# Nanobody substitutions against a Klebsiella LprI family protein

The nanobody covered a largely helical face of a lysozyme inhibitor LprI family protein from Klebsiella pneumoniae, where nonpolar and charged side chains lay beside a glycine-rich loop. All structures and binding changes here were computed, not measured.

Target: MKISTMIIALLFVLINKTATAAENNFDCVKDSTTQMQIDSCASDKYKQTDKEMNELYFKLNSTLKNENLKQKSLLQSQRNWLKTRDSDCQLYTTISGGGSINNFIKLECLSEKTILRINFLKSLYKCETMPNEC

Starting nanobody: QVQLQESGGGLVQAGGSLRLSCAASGSIDDYNFMGWYRQAPGKEREFVAGILNKRITDYADSVKGRFTISRDNDTVYLQMNSLKPEDTAVYYCAALRVPSGGNPEVKQYWGQGTQVTVSS

Numbering is sequential along each chain, rather than by an antibody scheme. Every substitution was in the binder, and each mutant was compared with the reference, the best design up to that point.

## G to L at position 102, V to P at 106, Q to E at 108

Predicted affinity fell sharply. In the reference, binder G102 made a backbone hydrogen bond to target E112, binder V106 rested on target Y92, and binder Q108 grazed target I95. The mutant could not be placed confidently, leaving the cause open.

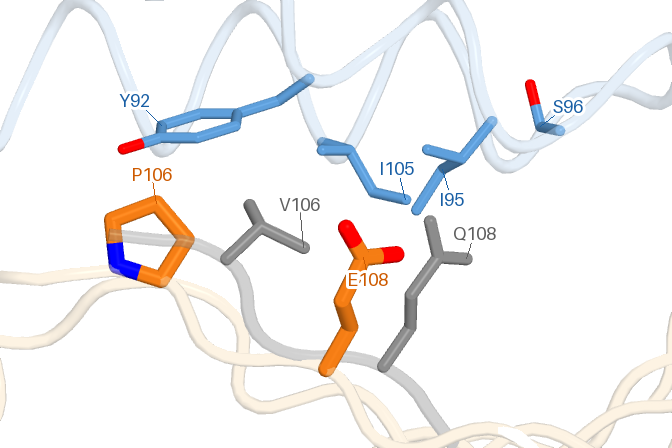
V to P at 106 and Q to E at 108 near target Y92 and I95, with old side chains gray, new ones orange and target residues blue. These views use one predicted model apiece and draw its polar contacts as dashes; some don't hold up in repeat predictions, and the text doesn't count them.

## L to W at position 52, L to D at 96, G to Q at 101

This mutant was a far poorer predicted binder, with no reliable pose. Binder L52 had packed against target F104, and binder L96 lay near target I105. Bulky tryptophan or charged aspartate may have suited these nonpolar neighbors badly. Binder G101, another backbone partner of target E112, was also replaced.

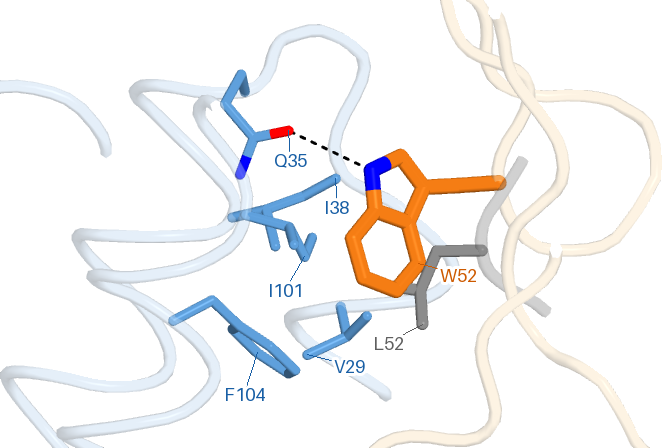
L to W at 52 near target I101 and F104.

## L to Y at position 96, P to H at 99, Q to I at 108

These substitutions were predicted to weaken binding. Binder P99 had sat against target E108 and C109, and histidine would remove its backbone constraint, but the placement was too uncertain to test that explanation.

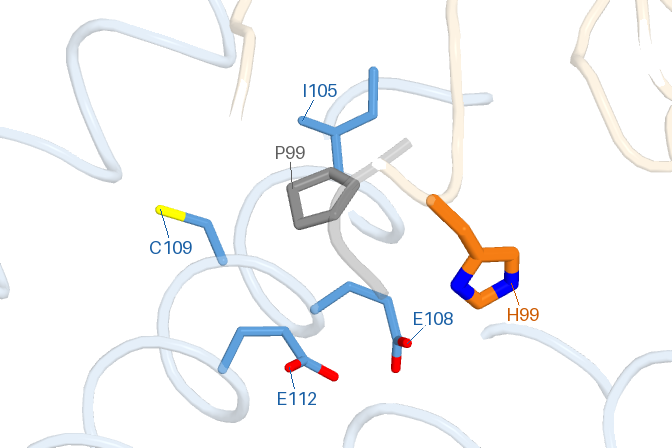
P to H at 99, overlaid on the earlier pose, near target E108 and C109.

## G to K at position 101, G to K at 102, E to F at 105

Predicted affinity fell, and no dependable pose emerged. Lysines might seem natural partners for target E112, but the binder's glycines had bonded to it through their backbone. Glycine permits turns that other residues strain to adopt, which may have mattered more than charge.

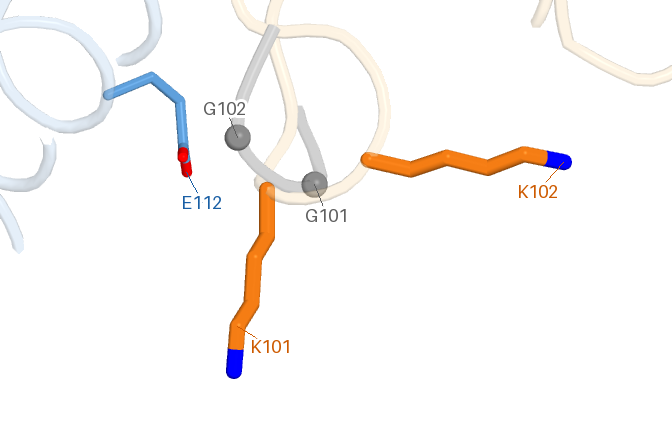
G to K at 101 and 102 beside target E112.

## R to S at position 55, R to K at 97, V to P at 106

This combination was predicted to strengthen binding and became the reference. Binder P106 kept valine's contact with target Y92, while S55 and K97 had no steady partners. The gains came elsewhere: binder Y37 and N53 hydrogen-bonded to the backbones of target S96 and V29, respectively, and binder L52 reached target I38. Proline may have stiffened CDR3, though it had also appeared in the first mutant and was never tested alone.

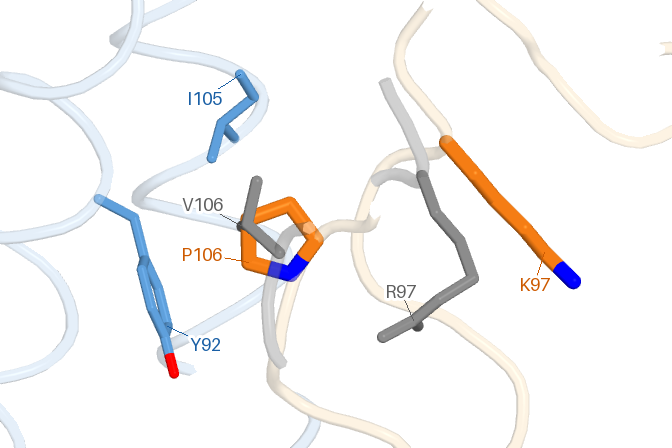
V to P at 106 and R to K at 97 near target Y92 and I105.

## F to L at position 33, N to Y at 53, D to E at 58, N to R at 103

The mutant was a poorer predicted binder. Binder D58 had hydrogen-bonded to both the side chain and backbone of target S100. The longer glutamate bonded to target S96 and G99 instead, and the pose shifted. Binder Y53 traded a hydrogen bond for packing on target V29 and F104. Aspartate's shorter reach may have fitted the glycine-rich loop better.

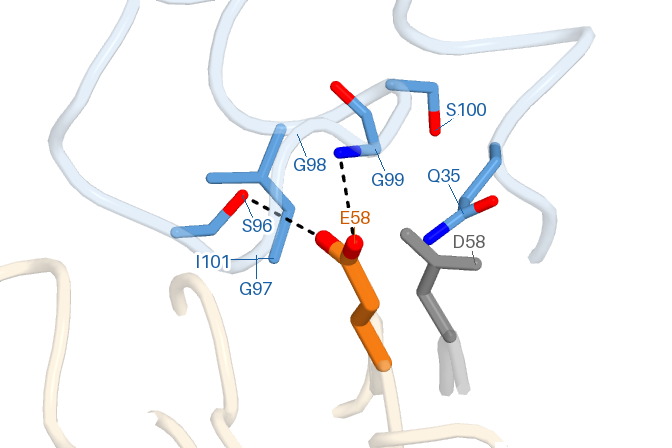
D to E at 58 beside the target loop from S96 to G99, with S100 and I101.

## F to L at position 33, N to G at 53, L to F at 96, P to V at 104

Predicted affinity rose, and all four substitutions were carried forward. Binder L33 touched target I105 as well as I101, while binder F96 lay against target I95 and S96 instead of I105. Binder V104 held target E112 and K113 but lost L116, and binder G53 gave up the hydrogen bond to target V29. Elsewhere, binder Y31 met target D27 and binder T57 bonded to target Q35. Better-distributed packing plausibly outweighed the losses.

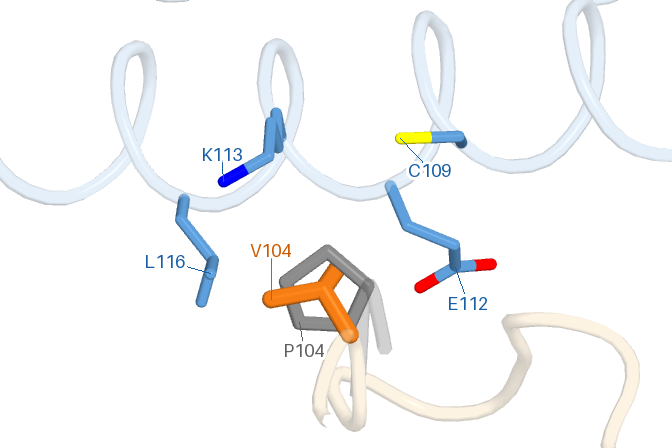
P to V at 104 near target E112, K113 and L116.

## S to I at position 100, G to A at 101, G to Y at 102

This set was expected to reduce affinity greatly, and its pose was unresolved. Both binder glycines facing target E112 had been replaced, again suggesting a turn with little tolerance for side chains.

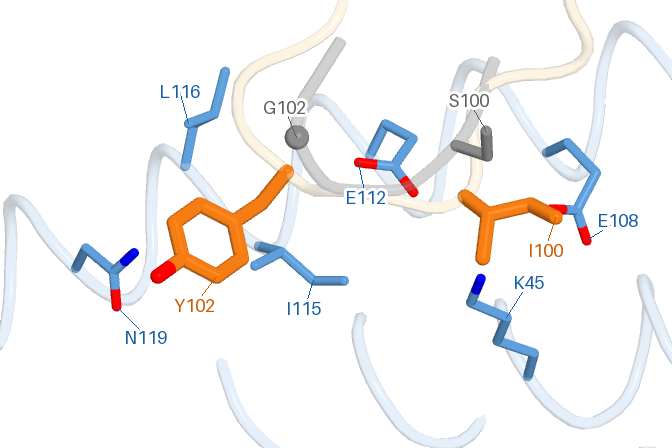
G to Y at 102 and S to I at 100 near target E108, E112 and L116.

## Y to S at position 31, L to I at 52, S to T at 55, G to I at 101

Predicted binding weakened greatly, with no trustworthy placement. Binder Y31 had hydrogen-bonded to target D27, which serine might not reach. Binder L52 had fitted among target V29, I101 and F104, where isoleucine's different branching could matter. The lost glycine was another suspect.

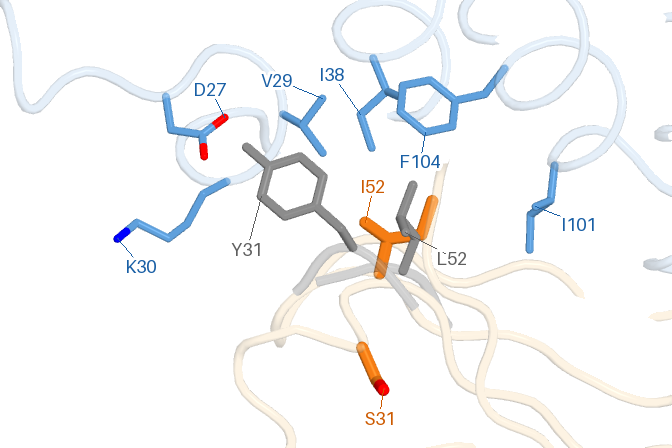
L to I at 52 and Y to S at 31 near target D27, V29, I101 and F104.

## Y to R at position 31, L to F at 33, S to R at 55, F to L at 96

Predicted affinity dropped. Binder R31 formed a salt bridge with target D27, but the other three substitutions restored starting residues. Binder F33 lost target I105, binder L96 lost target I95, and the bond from binder T57 to target Q35 disappeared. The new charge pair apparently could not compensate.

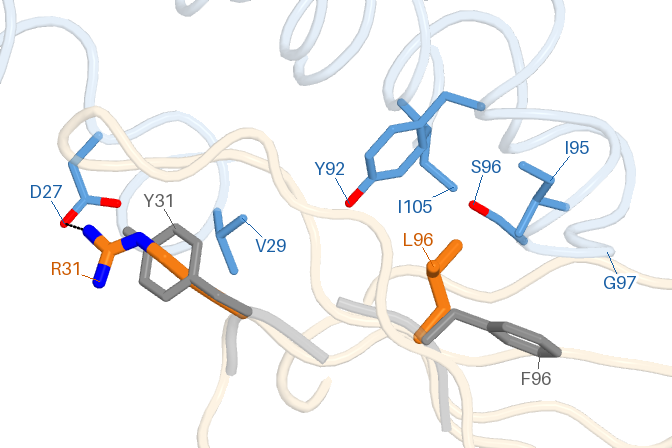
F to L at 96 and Y to R at 31 near target I95, S96 and D27.

## Y to Q at position 31, V to P at 98

The pair was predicted to be very damaging and gave no credible pose. Binder V98 had packed against target I105 and E108, and proline may have distorted CDR3 there. Glutamine also removed the binder ring that had covered target D27 and V29.

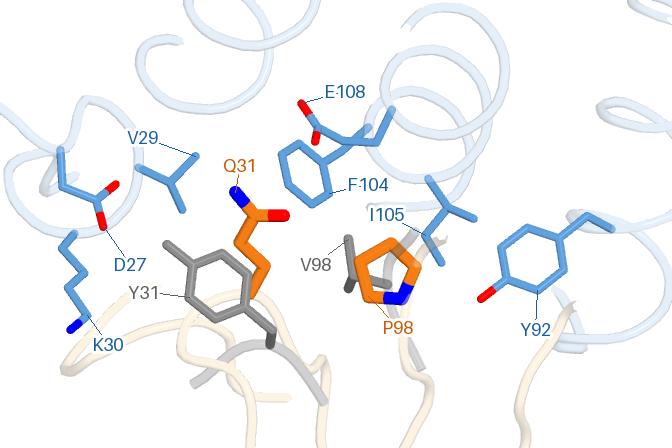
Y to Q at 31 and V to P at 98 near target D27, V29, I105 and E108.

## L to V at position 33, G to V at 102, V to F at 104, P to V at 106

This was a much poorer predicted binder. The shorter binder V33 lost target I105. Binder V102 touched target L116 in place of the backbone bond to E112, and binder F104 met target C109 instead of E112 and K113. Binder V106 kept proline's partners, so the other positions offered likelier explanations.

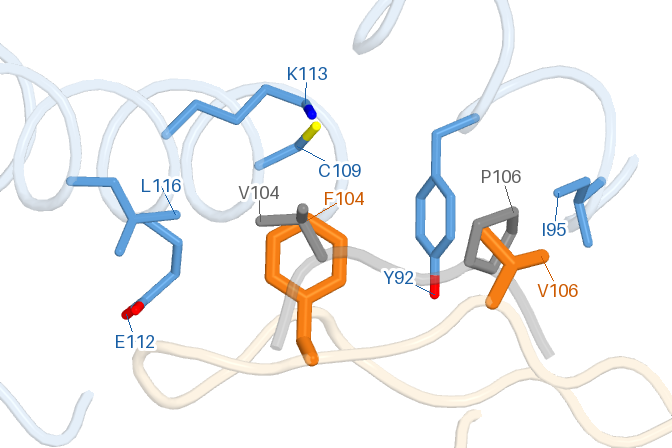
V to F at 104 and P to V at 106 near target Y92, I95, C109, E112 and K113.

## K to D at position 97, G to K at 102, E to V at 105, K to M at 107

Predicted affinity fell steeply, and the new contacts could not be established. In this reference, binder K97 made a backbone bond to target Y92, which binder E105 and K107 only brushed. Altering three charges and a glycine may have unsettled CDR3.

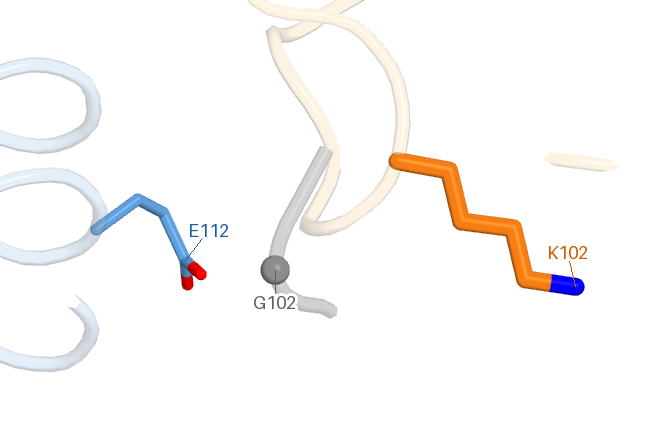
G to K at 102, overlaid on the earlier pose, beside target E112.

## L to V at position 33, I to S at 56, F to Y at 96, E to I at 105

A large loss of affinity was predicted, without a convincing pose. Binder I56 had nestled against target T33, T34, Q35 and I38. Small, polar serine would probably leave that patch poorly covered, although its effect was not isolated.

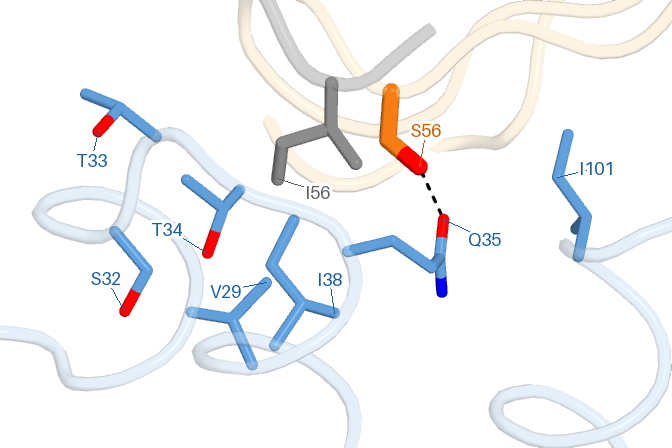
I to S at 56 near target T33, T34, Q35 and I38.

## G to N at position 53, S to R at 55, V to P at 104, P to V at 106

Restoring these starting residues was predicted to weaken binding greatly. Binder R55 gained hydrogen bonds to the backbone of target V29, K30 and S32. However, binder Y31 lost target D27 and V29, binder P104 exchanged target E112 for L116, and binder V106 lost target I95. Added hydrogen bonds did not guarantee a better predicted fit.

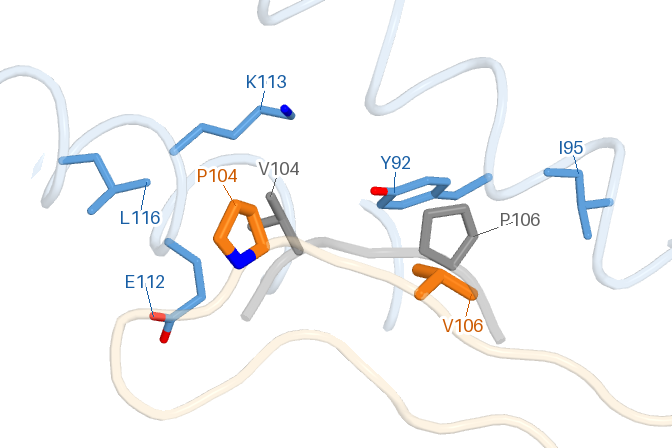
V to P at 104 and P to V at 106 near target Y92, I95, E112 and L116.

## Y to K at position 31, F to L at 96, P to I at 106, Q to L at 108

The mutant was expected to have much lower affinity. Binder K31 touched target V29 without pairing with D27. Binder L96 and I106 both lost their predecessors' packing on target I95, suggesting that the two rings had suited that surface better.

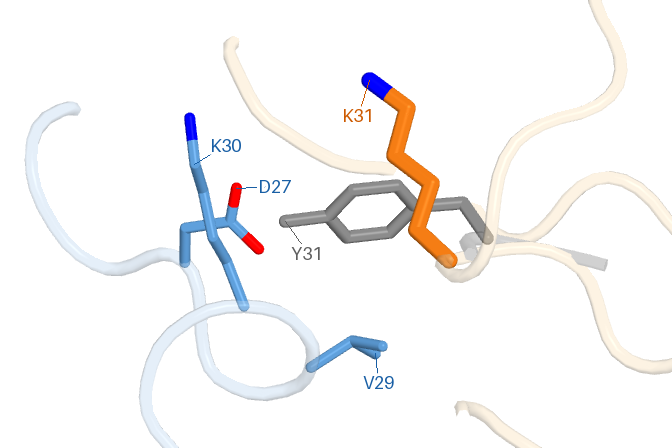
Y to K at 31 near target D27, V29 and K30.

## Y to K at position 31, N to Y at 32

These substitutions were predicted to enhance affinity, and the mutant became the reference. This time binder K31 formed a salt bridge with target D27, so its role seemed to depend on the surrounding residues. Binder Y32, like the asparagine before it, made no stable contact. Binder D58 gained a hydrogen bond to target Q35, while binder D30 came near target D27, a potential repulsion that the lysine may have offset.

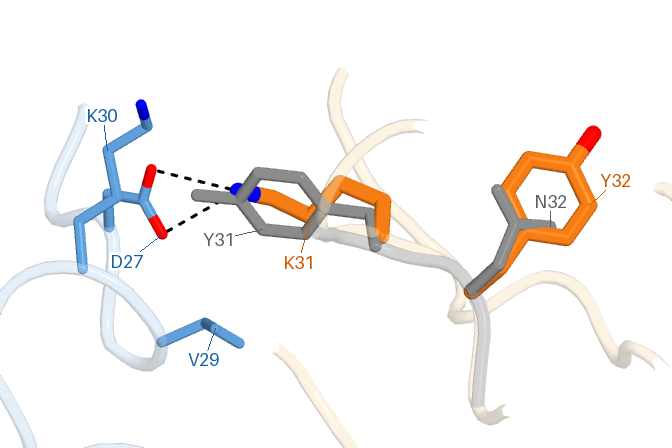
Y to K at 31 and N to Y at 32 near target D27, V29 and K30.

## G to N at position 53, G to R at 101, V to P at 104, Q to K at 108

Predicted affinity fell substantially. Binder R101 kept the backbone bond to target E112, and binder K108 gained a hydrogen bond to target I95. However, binder P104 retained only target L116, losing E112 and K113. The salt bridge from binder K31 and the packing of binder L52 on target V29 also vanished, so both ends of the interface appeared to loosen.

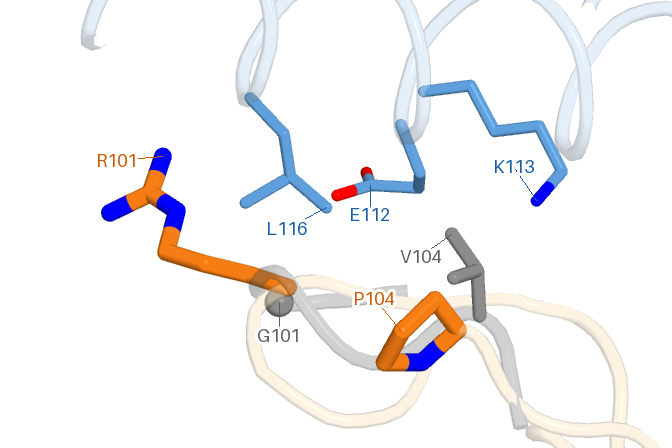
V to P at 104 and G to R at 101 near target E112, K113 and L116.

## The final design and what the predictions favored

The best design carried K31, Y32, L33, G53, S55, F96, K97, V104 and P106. It was a far better predicted binder than the start, with a moderately confident interface.

Final nanobody: QVQLQESGGGLVQAGGSLRLSCAASGSIDDKYLMGWYRQAPGKEREFVAGILGKSITDYADSVKGRFTISRDNDTVYLQMNSLKPEDTAVYYCAAFKVPSGGNVEPKQYWGQGTQVTVSS

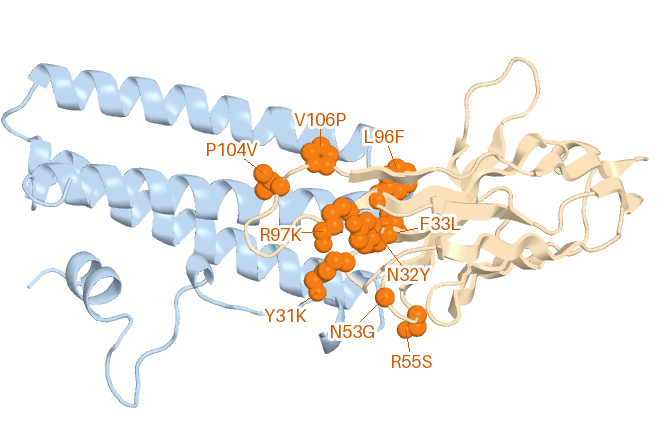
The final complex, with the target pale blue, the binder pale orange and substituted side chains as orange spheres.

Because substitutions always came in groups, individual preferences remained inferences. The predictions favored nonpolar side chains of the right shape: binder L33 and L52 around target I101, F104 and I105, binder I56 at target I38, and the rings of binder F96 and P106 at target I95. Binder V98, P99 and V104 covered the helix from target E108 to L116.

The favored polar contacts were binder D58 with target Q35 and S100, binder K31 with target D27, and the backbone of binder G101 and G102 with target E112. Every mutant that replaced either glycine was a poorer predicted binder. The predictions also argued against shrinking binder L33 or I56, restoring proline at binder position 104, and trading established packing for an extra hydrogen bond or salt bridge.